# A nanobody against the helices of a tetratricopeptide repeat protein

The starting design is a nanobody that lies across the helices of a tetratricopeptide repeat protein from Candidatus Microthrix sp., using its three CDR loops and part of its framework. Every structure and outcome here is computed, and none has been measured.

The target sequence: TPDAVRAHSVSLNKIGDVYRAQGDWTQAEAAYQSSLNIRERLAEQLGTPEALRDHSISLNKLSELQDLVEPGS

The starting nanobody: QVQLVESGGGLVQAGGSLRLSCAASGSIVSRAITGWYRQAPGKQRELVATILRGGVTYYADSVKGRFTISRDNAKNTVYLQMNSLKPEDTAVYYCRHLLSSDGIYTSYWGQGTQVTVSS

This is the structural model for those sequences.
Amino acid sequence: TPDAVRAHSVSLNKIGDVYRAQGDWTQAEAAYQSSLNIRERLAEQLGTPEALRDHSISLNKLSELQDLVEPGS
Amino acid sequence: QVQLVESGGGLVQAGGSLRLSCAASGSIVSRAITGWYRQAPGKQRELVATILRGGVTYYADSVKGRFTISRDNAKNTVYLQMNSLKPEDTAVYYCRHLLSSDGIYTSYWGQGTQVTVSS
């Protein structure tokens, strides 16, 4: 269901946050990338404010991680 | 290689309008998620608007109703129409394209264009 799919994307985002806190940039990125894939599909299919907000969070997570790896980019 | 060039920034009076352009090398805009971001001095960069590959749009609350993101695939360009500008909109504006290959998104950023809104 869409709710179960969304829950999976939330879990992946939290896993990414844990890896980032541990300094594991590679695994953090993999988790955030997986979450963004799900969230893009949900945003396109549903178009709801919630789905779009989730999508924007994932975009920000990747950009924040990129800044940690290559500051000043 | 993807190169992005922002343009259309400048100095404008409060209440005025500007249209920013993000032109990309190659025919990539139809396949990209595009975001406009802004960064004011001393502040963190913030997402302003997004257009997804299918054309669904998202706006930050601070700009909703005033800004419109649009895409022209033939010109390989994304626009940000900014109306009813406020001094608080003063920032460097950046465009970001995300392209997916095999489920992995790669981000490409422009160099930024300055928008200054005078009271």

Numbering runs sequentially along each chain, without an antibody scheme.

The binder's CDR2 covers target Glu40, Ala43, Glu44, Leu52, His55 and Ser56, with CDR1's Ile33 also against Glu40 and His55. CDR3 spans the target stretch from Gln33 to Glu40 and reaches target Leu59. From the framework, Arg45 forms a salt bridge with target Asp67, Leu47 rests on target Ser56, and Trp109 meets target Ser63 and Gln66.

Each mutant is built from and compared with the parent sequence, the best design up to that point. Mutations are always in the binder.

## CDR2 and the base of CDR3

Gly55 grazes target Glu44, Arg96 hydrogen-bonds to the backbone of target Leu59, and Leu98 lies against that same leucine. If Gly55Phe + Arg96Glu + Leu98Phe were made, would binding suffer? Yes, it is predicted to suffer badly. The model cannot place this mutant reliably. Added bulk and a reversed charge near an acidic surface are both plausible causes.

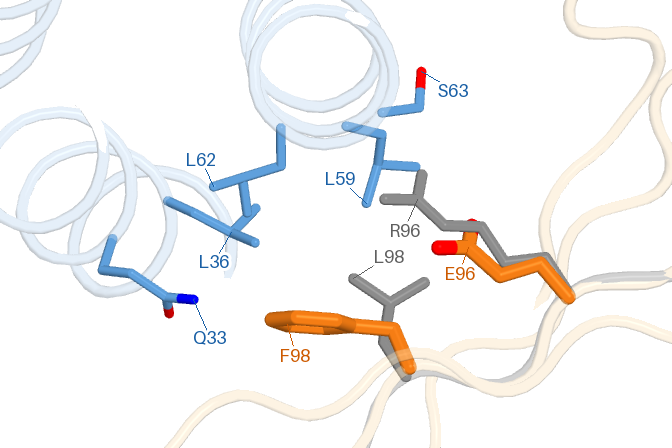
Leu98Phe and Arg96Glu, laid onto the parent's pose near target Leu59, Leu62 and Ser63, with old side chains gray, new ones orange and target residues blue. The close-ups each come from a single predicted structure, whose polar contacts are dashed; the text follows the consensus of the predictions, so the two can differ.

Thr57 only brushes target Leu52, while Tyr58 covers target Leu52 and Ser56. Will Thr57Met + Tyr58Met let the binder engage more strongly? No, less strongly, by the prediction. Met57 finds no lasting contact, and Met58 keeps Leu52 but loses Ser56. A flexible chain probably covers this patch less well than a flat ring.

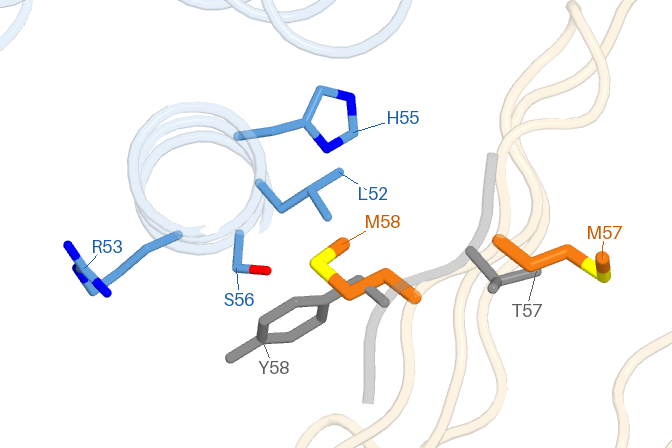
Tyr58Met and Thr57Met beside target Leu52, Arg53, His55 and Ser56.

From the same threonine and tyrosine, in which direction does Thr57Arg + Tyr58Trp shift affinity? Upward; predicted affinity rises. Trp58 covers both target Leu52 and Ser56, Arg57 remains peripheral, and the binder's Leu47 now reaches target Leu59. The broader ring is the likelier contributor, though it is not tested alone. Both mutations enter the parent sequence.

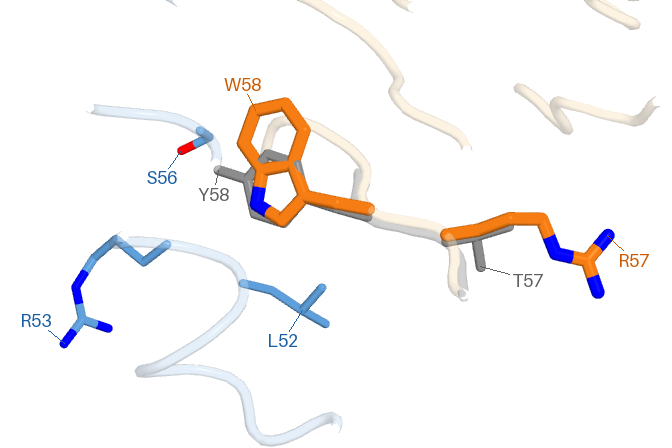
Tyr58Trp and Thr57Arg beside target Leu52, Arg53 and Ser56.

## CDR3 and its neighbors

Arg96, bonded to the backbone of target Leu59, now also touches target Ser63. Tyr105 lies along target Gln33, Leu36, Asn37 and Glu40, hydrogen-bonding to Gln33 and Glu40. Does Arg96Tyr + Tyr105Ser make the binder less effective? Yes, far less effective in the model. Ser105 reaches only Gln33, and Tyr96 leans on Leu59 while the binder's Leu98 loses it. Framework Tyr37 gains a hydrogen bond to target Asn60, but that seems poor compensation for uncovering so much helix.

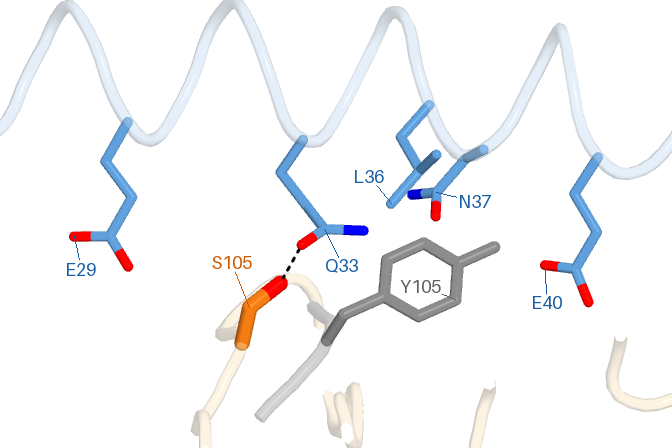
Tyr105Ser beside target Gln33, Leu36, Asn37 and Glu40.

Consider Ile28Thr + Tyr105Trp, which changes that same tyrosine and a CDR1 residue with no stable target contact. Does it raise, lower or preserve binding? It raises predicted binding. Trp105 keeps the backbone hydrogen bond with target Gln33, covers target Leu36 and Glu40, and hydrogen-bonds to target Asn37 instead of Glu40. Thr28 stays out of contact, so the gain plausibly comes from the indole, which combines a broad face with a hydrogen-bond donor. Both mutations are carried forward.

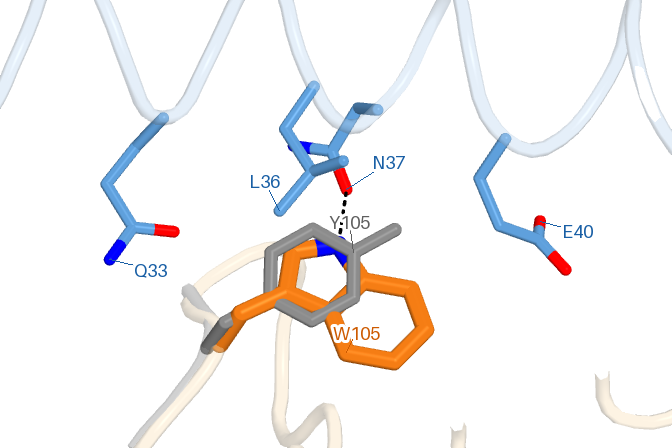
Tyr105Trp beside target Gln33, Leu36, Asn37 and Glu40.

Ile33 sits against target Glu40, His55 and Leu59, Gly54 makes a backbone hydrogen bond with target Glu44, and Ser107 skims target Gln66. Would binding suffer under Ile33Val + Gly54Arg + Ser107Phe? Yes, the predicted loss is large. Val33 leaves Leu59 and hardly reaches the other two. Arg54 keeps the backbone bond and leans on Glu44, Phe107 meets target Leu36 and Leu62, and Arg96 bonds to Gln66. Despite those additions, shortening residue 33 may loosen the center, or the loop may need its glycine.

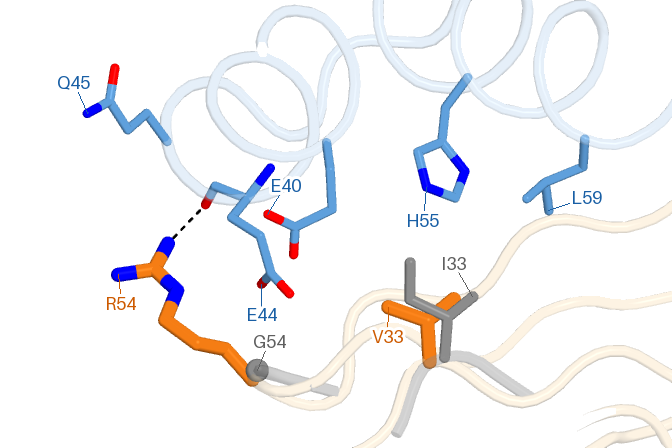
Ile33Val and Gly54Arg near target Glu40, Glu44, His55 and Leu59.

Gly54 and Arg96 hydrogen-bond to target Glu44 and the backbone of target Leu59, respectively. Will Gly54Ser + Arg96Lys engage the target more strongly? No, much less strongly, the model predicts. Lys96 loses its bond and only grazes target Leu59 and Ser63, although Ser54 adds a bond to Glu44 and Ser107 gains one to target Gln66. The contacts leave the size of this drop unexplained; the loop may depend on glycine's backbone freedom.

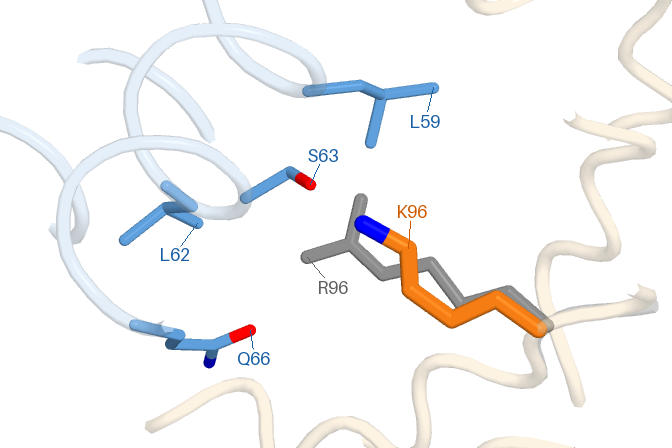
Arg96Lys near target Leu59, Leu62, Ser63 and Gln66.

Thr50 rests against target Leu59, whose backbone Arg96 holds. Which way does Thr50Val + Arg96Met move affinity? Downward; computed affinity drops steeply. No dependable pose emerges. Both mutations remove polar groups, but there are no contacts to show which change matters.

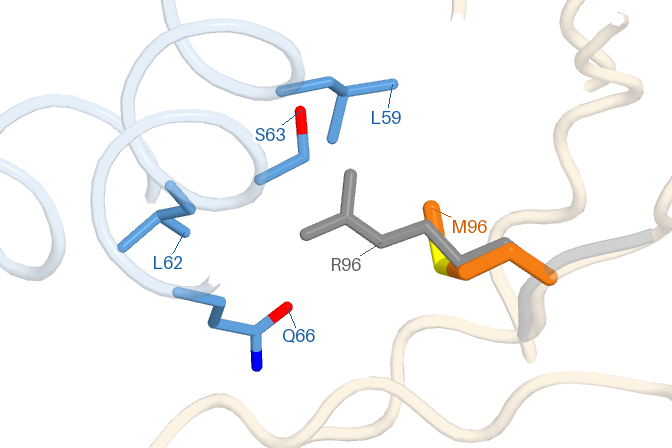
Arg96Met, laid onto the parent's pose near target Leu59, Leu62, Ser63 and Gln66.

## The tip of CDR2

The binder's Leu52 nestles among target Ala43, Glu44 and His55, with Gly54 bonded to target Glu44 and Leu98 against target Leu59. Does Leu52Gly + Gly54Lys + Leu98Ala render the binder less effective? Yes, predicted binding is far weaker. The pose shifts: Gly52 only brushes the target's Leu52, Lys54 touches Glu44 without the backbone bond, and Ala98 still meets Leu59.

Binder Tyr37 and Thr50 pick up target Asn60 and Leu52, but Ile33 loses target Glu40, Leu47 loses target Ser56, and Arg45 loses its salt bridge to target Asp67. Stripping away the leucine at 52 may remove a wedge that positions the whole binder.

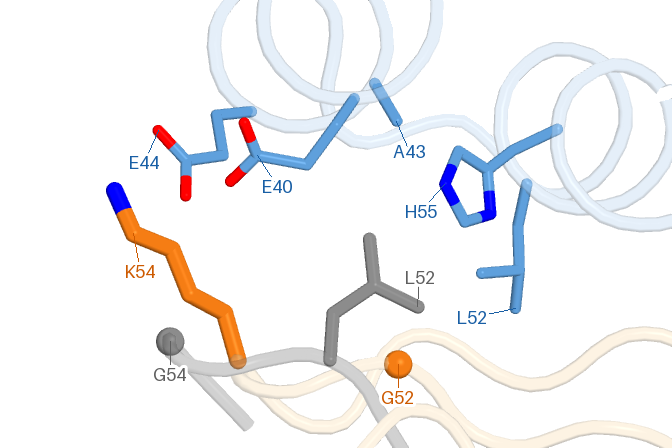
Leu52Gly and Gly54Lys near target Glu40, Ala43, Glu44, Leu52 and His55.

Next to that leucine, Arg53 forms a salt bridge with target Glu40 and a backbone hydrogen bond with target Glu44. Does Leu52Gln + Arg53Lys raise, lower or preserve binding? It lowers it sharply in the prediction. Gln52 hydrogen-bonds to target His55 but gives up target Ala43 and Glu44, and Lys53 scarcely reaches Glu40. Keeping a positive charge does not keep the salt bridge here, perhaps because it needs arginine's reach and forked tip.

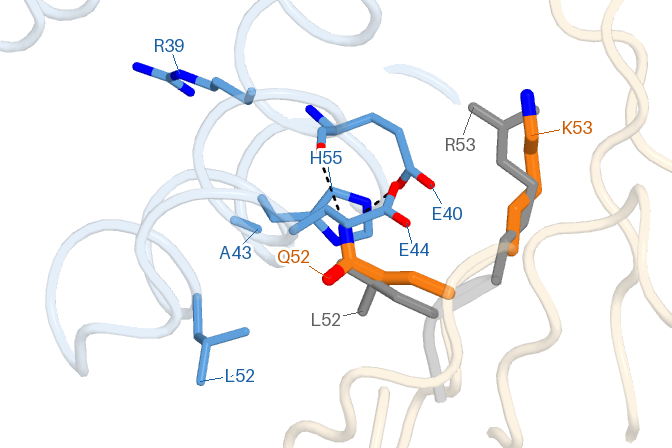
Leu52Gln and Arg53Lys near target Glu40, Ala43, Glu44 and His55.

## Side chains along the helix faces

Trp58 covers target Leu52 and Ser56, and Trp105 spans target Gln33, Leu36, Asn37 and Glu40. If Trp58Ser + Trp105Arg were made, would binding suffer? Yes, severely, according to the model. It finds no convincing arrangement, probably because broad rings are lost at both ends of the interface.

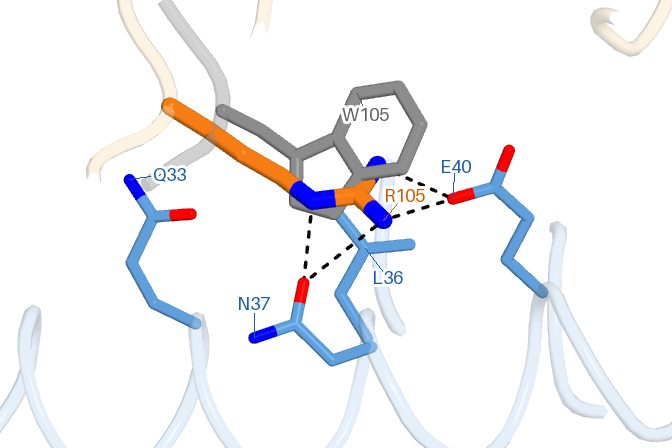
Trp105Arg near target Gln33, Leu36, Asn37 and Glu40.

Ile33 meets target Glu40, His55 and Leu59, while Arg57 just brushes target Leu52. Will Ile33Phe + Arg57Tyr strengthen the grip? No, it is predicted to be much weaker. The binder's position becomes uncertain. A ring may not fit the space isoleucine fills, although Tyr57 could share the blame.

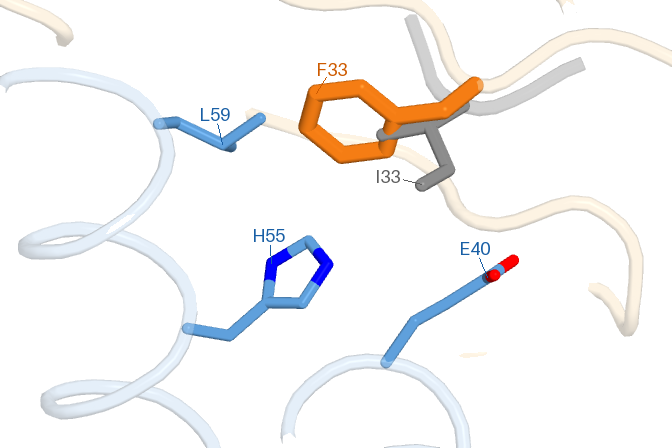
Ile33Phe near target Glu40, His55 and Leu59.

Val56 joins Trp58 on target Leu52, and Trp105 lies over target Leu36 and Glu40. In which direction does Val56Ser + Trp58Phe + Trp105Val shift affinity? Downward, and the expected fall is large. No trustworthy pose is found. Each mutation shrinks a nonpolar surface, which likely leaves both patches poorly covered.

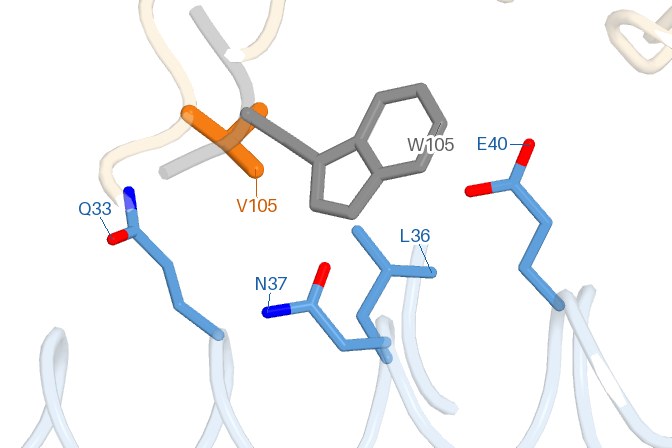
Trp105Val near target Gln33, Leu36, Asn37 and Glu40.

Ile33 and Arg96 both contact target Leu59, and Ser107 lightly touches target Gln66. Does Ile33Ala + Arg96Trp + Ser107Thr make the binder less effective? Yes, far less, as modelled. Again the binder has no settled placement. Alanine could leave a gap and tryptophan could crowd its neighbors, but the effects cannot be separated.

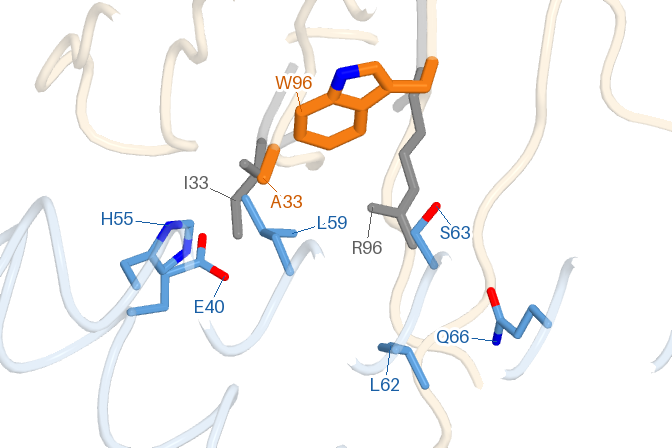
Arg96Trp and Ile33Ala near target Glu40, His55, Leu59 and Ser63.

Consider Ile33Trp + Trp58Val, which alters the binder's contacts with target Glu40, His55 and Leu59, and with target Leu52 and Ser56. Is binding raised, lowered or preserved? Predicted binding is greatly lowered, and the model cannot dock the mutant with confidence. Moving the large ring plausibly overfills one site while exposing the other.

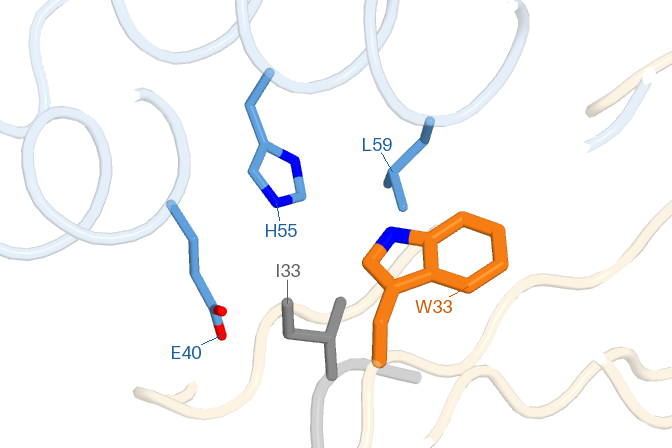
Ile33Trp near target Glu40, His55 and Leu59.

## The loops around target Asn37 and Glu40

Arg96 bonds to the backbone of target Leu59, Ser100 has no lasting contact, and Gly103 makes a backbone hydrogen bond with target Asn37. Would Arg96Ile + Ser100Gln + Gly103Tyr harm binding? No, predicted binding improves. Ile96 only grazes target Ser63, Gln100 adds a hydrogen bond to Asn37, and Tyr103 preserves the backbone bond. In the framework, Tyr37 touches and hydrogen-bonds to target Asn60, and Arg45 gains a salt bridge with target Glu64.

Arginine at 96 is therefore dispensable in this setting. Glutamine's longer reach and a better-seated framework may explain the gain, but no single mutation can claim it. All three join the parent sequence.

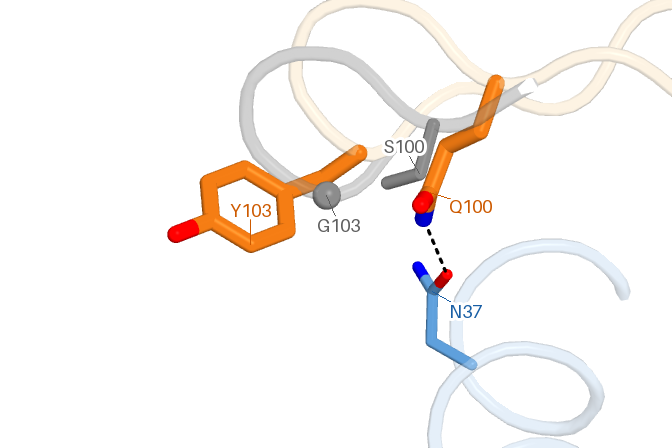
Gly103Tyr and Ser100Gln beside target Asn37.

Arg53 holds target Glu40 and Glu44, and Tyr103 bonds through its backbone to target Asn37. Will Arg53Thr + Tyr103Asp let the binder engage more strongly? No, far less strongly in the prediction. The binder adopts a different pose, in which neither new residue keeps a target contact. Removing a positive charge and adding a negative one probably suits this acidic stretch poorly.

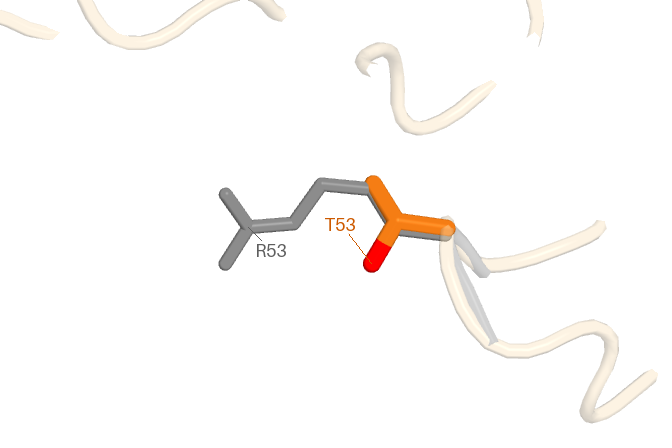
Arg53Thr, with the parent laid onto the mutant's pose and no target residue close enough to draw.

## What the target wants from a binder

The best design overall carries Ile28Thr + Thr57Arg + Tyr58Trp + Arg96Ile + Ser100Gln + Gly103Tyr + Tyr105Trp. It is predicted to bind far better than the start, with a confidently modelled interface.

Its sequence: QVQLVESGGGLVQAGGSLRLSCAASGSTVSRAITGWYRQAPGKQRELVATILRGGVRWYADSVKGRFTISRDNAKNTVYLQMNSLKPEDTAVYYCIHLLQSDYIWTSYWGQGTQVTVSS

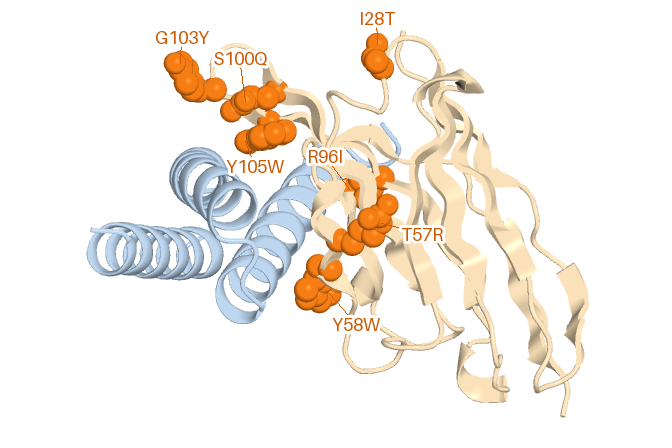
The final complex, with the target pale blue, the binder pale orange and side chains that differ from the start as orange spheres.

The predictions favor broad aromatic rings at both ends of the interface: binder Trp58 over target Leu52 and Ser56, and Trp105 over target Leu36 and Glu40. Between them, they favor medium-sized aliphatic side chains, with Ile33 and Leu52 against target His55, Val56 on target Leu52, and Leu47 and Leu98 on target Leu59.

The favored polar contacts pair binder Arg53 with target Glu40, and Arg45 with target Glu64 and Asp67. The Gly54 backbone meets target Glu44, while Gln100, Trp105 and the backbone at 103 hydrogen-bond to target Asn37. Binder Tyr37 holds target Asn60, and Ser107 and Trp109 cover the region from target Ser63 to Asp67.

Because every mutant combines changes, the cautions are inferences. The predictions argue against shrinking the rings at binder positions 58 and 105, resizing Ile33, replacing Leu52, Arg53 or Gly54, and adding acidic residues near this acidic surface. Position 96 is less clear: isoleucine appears in the best design, while glutamate, tyrosine, lysine, methionine and tryptophan appear only in mutants predicted to bind much more weakly.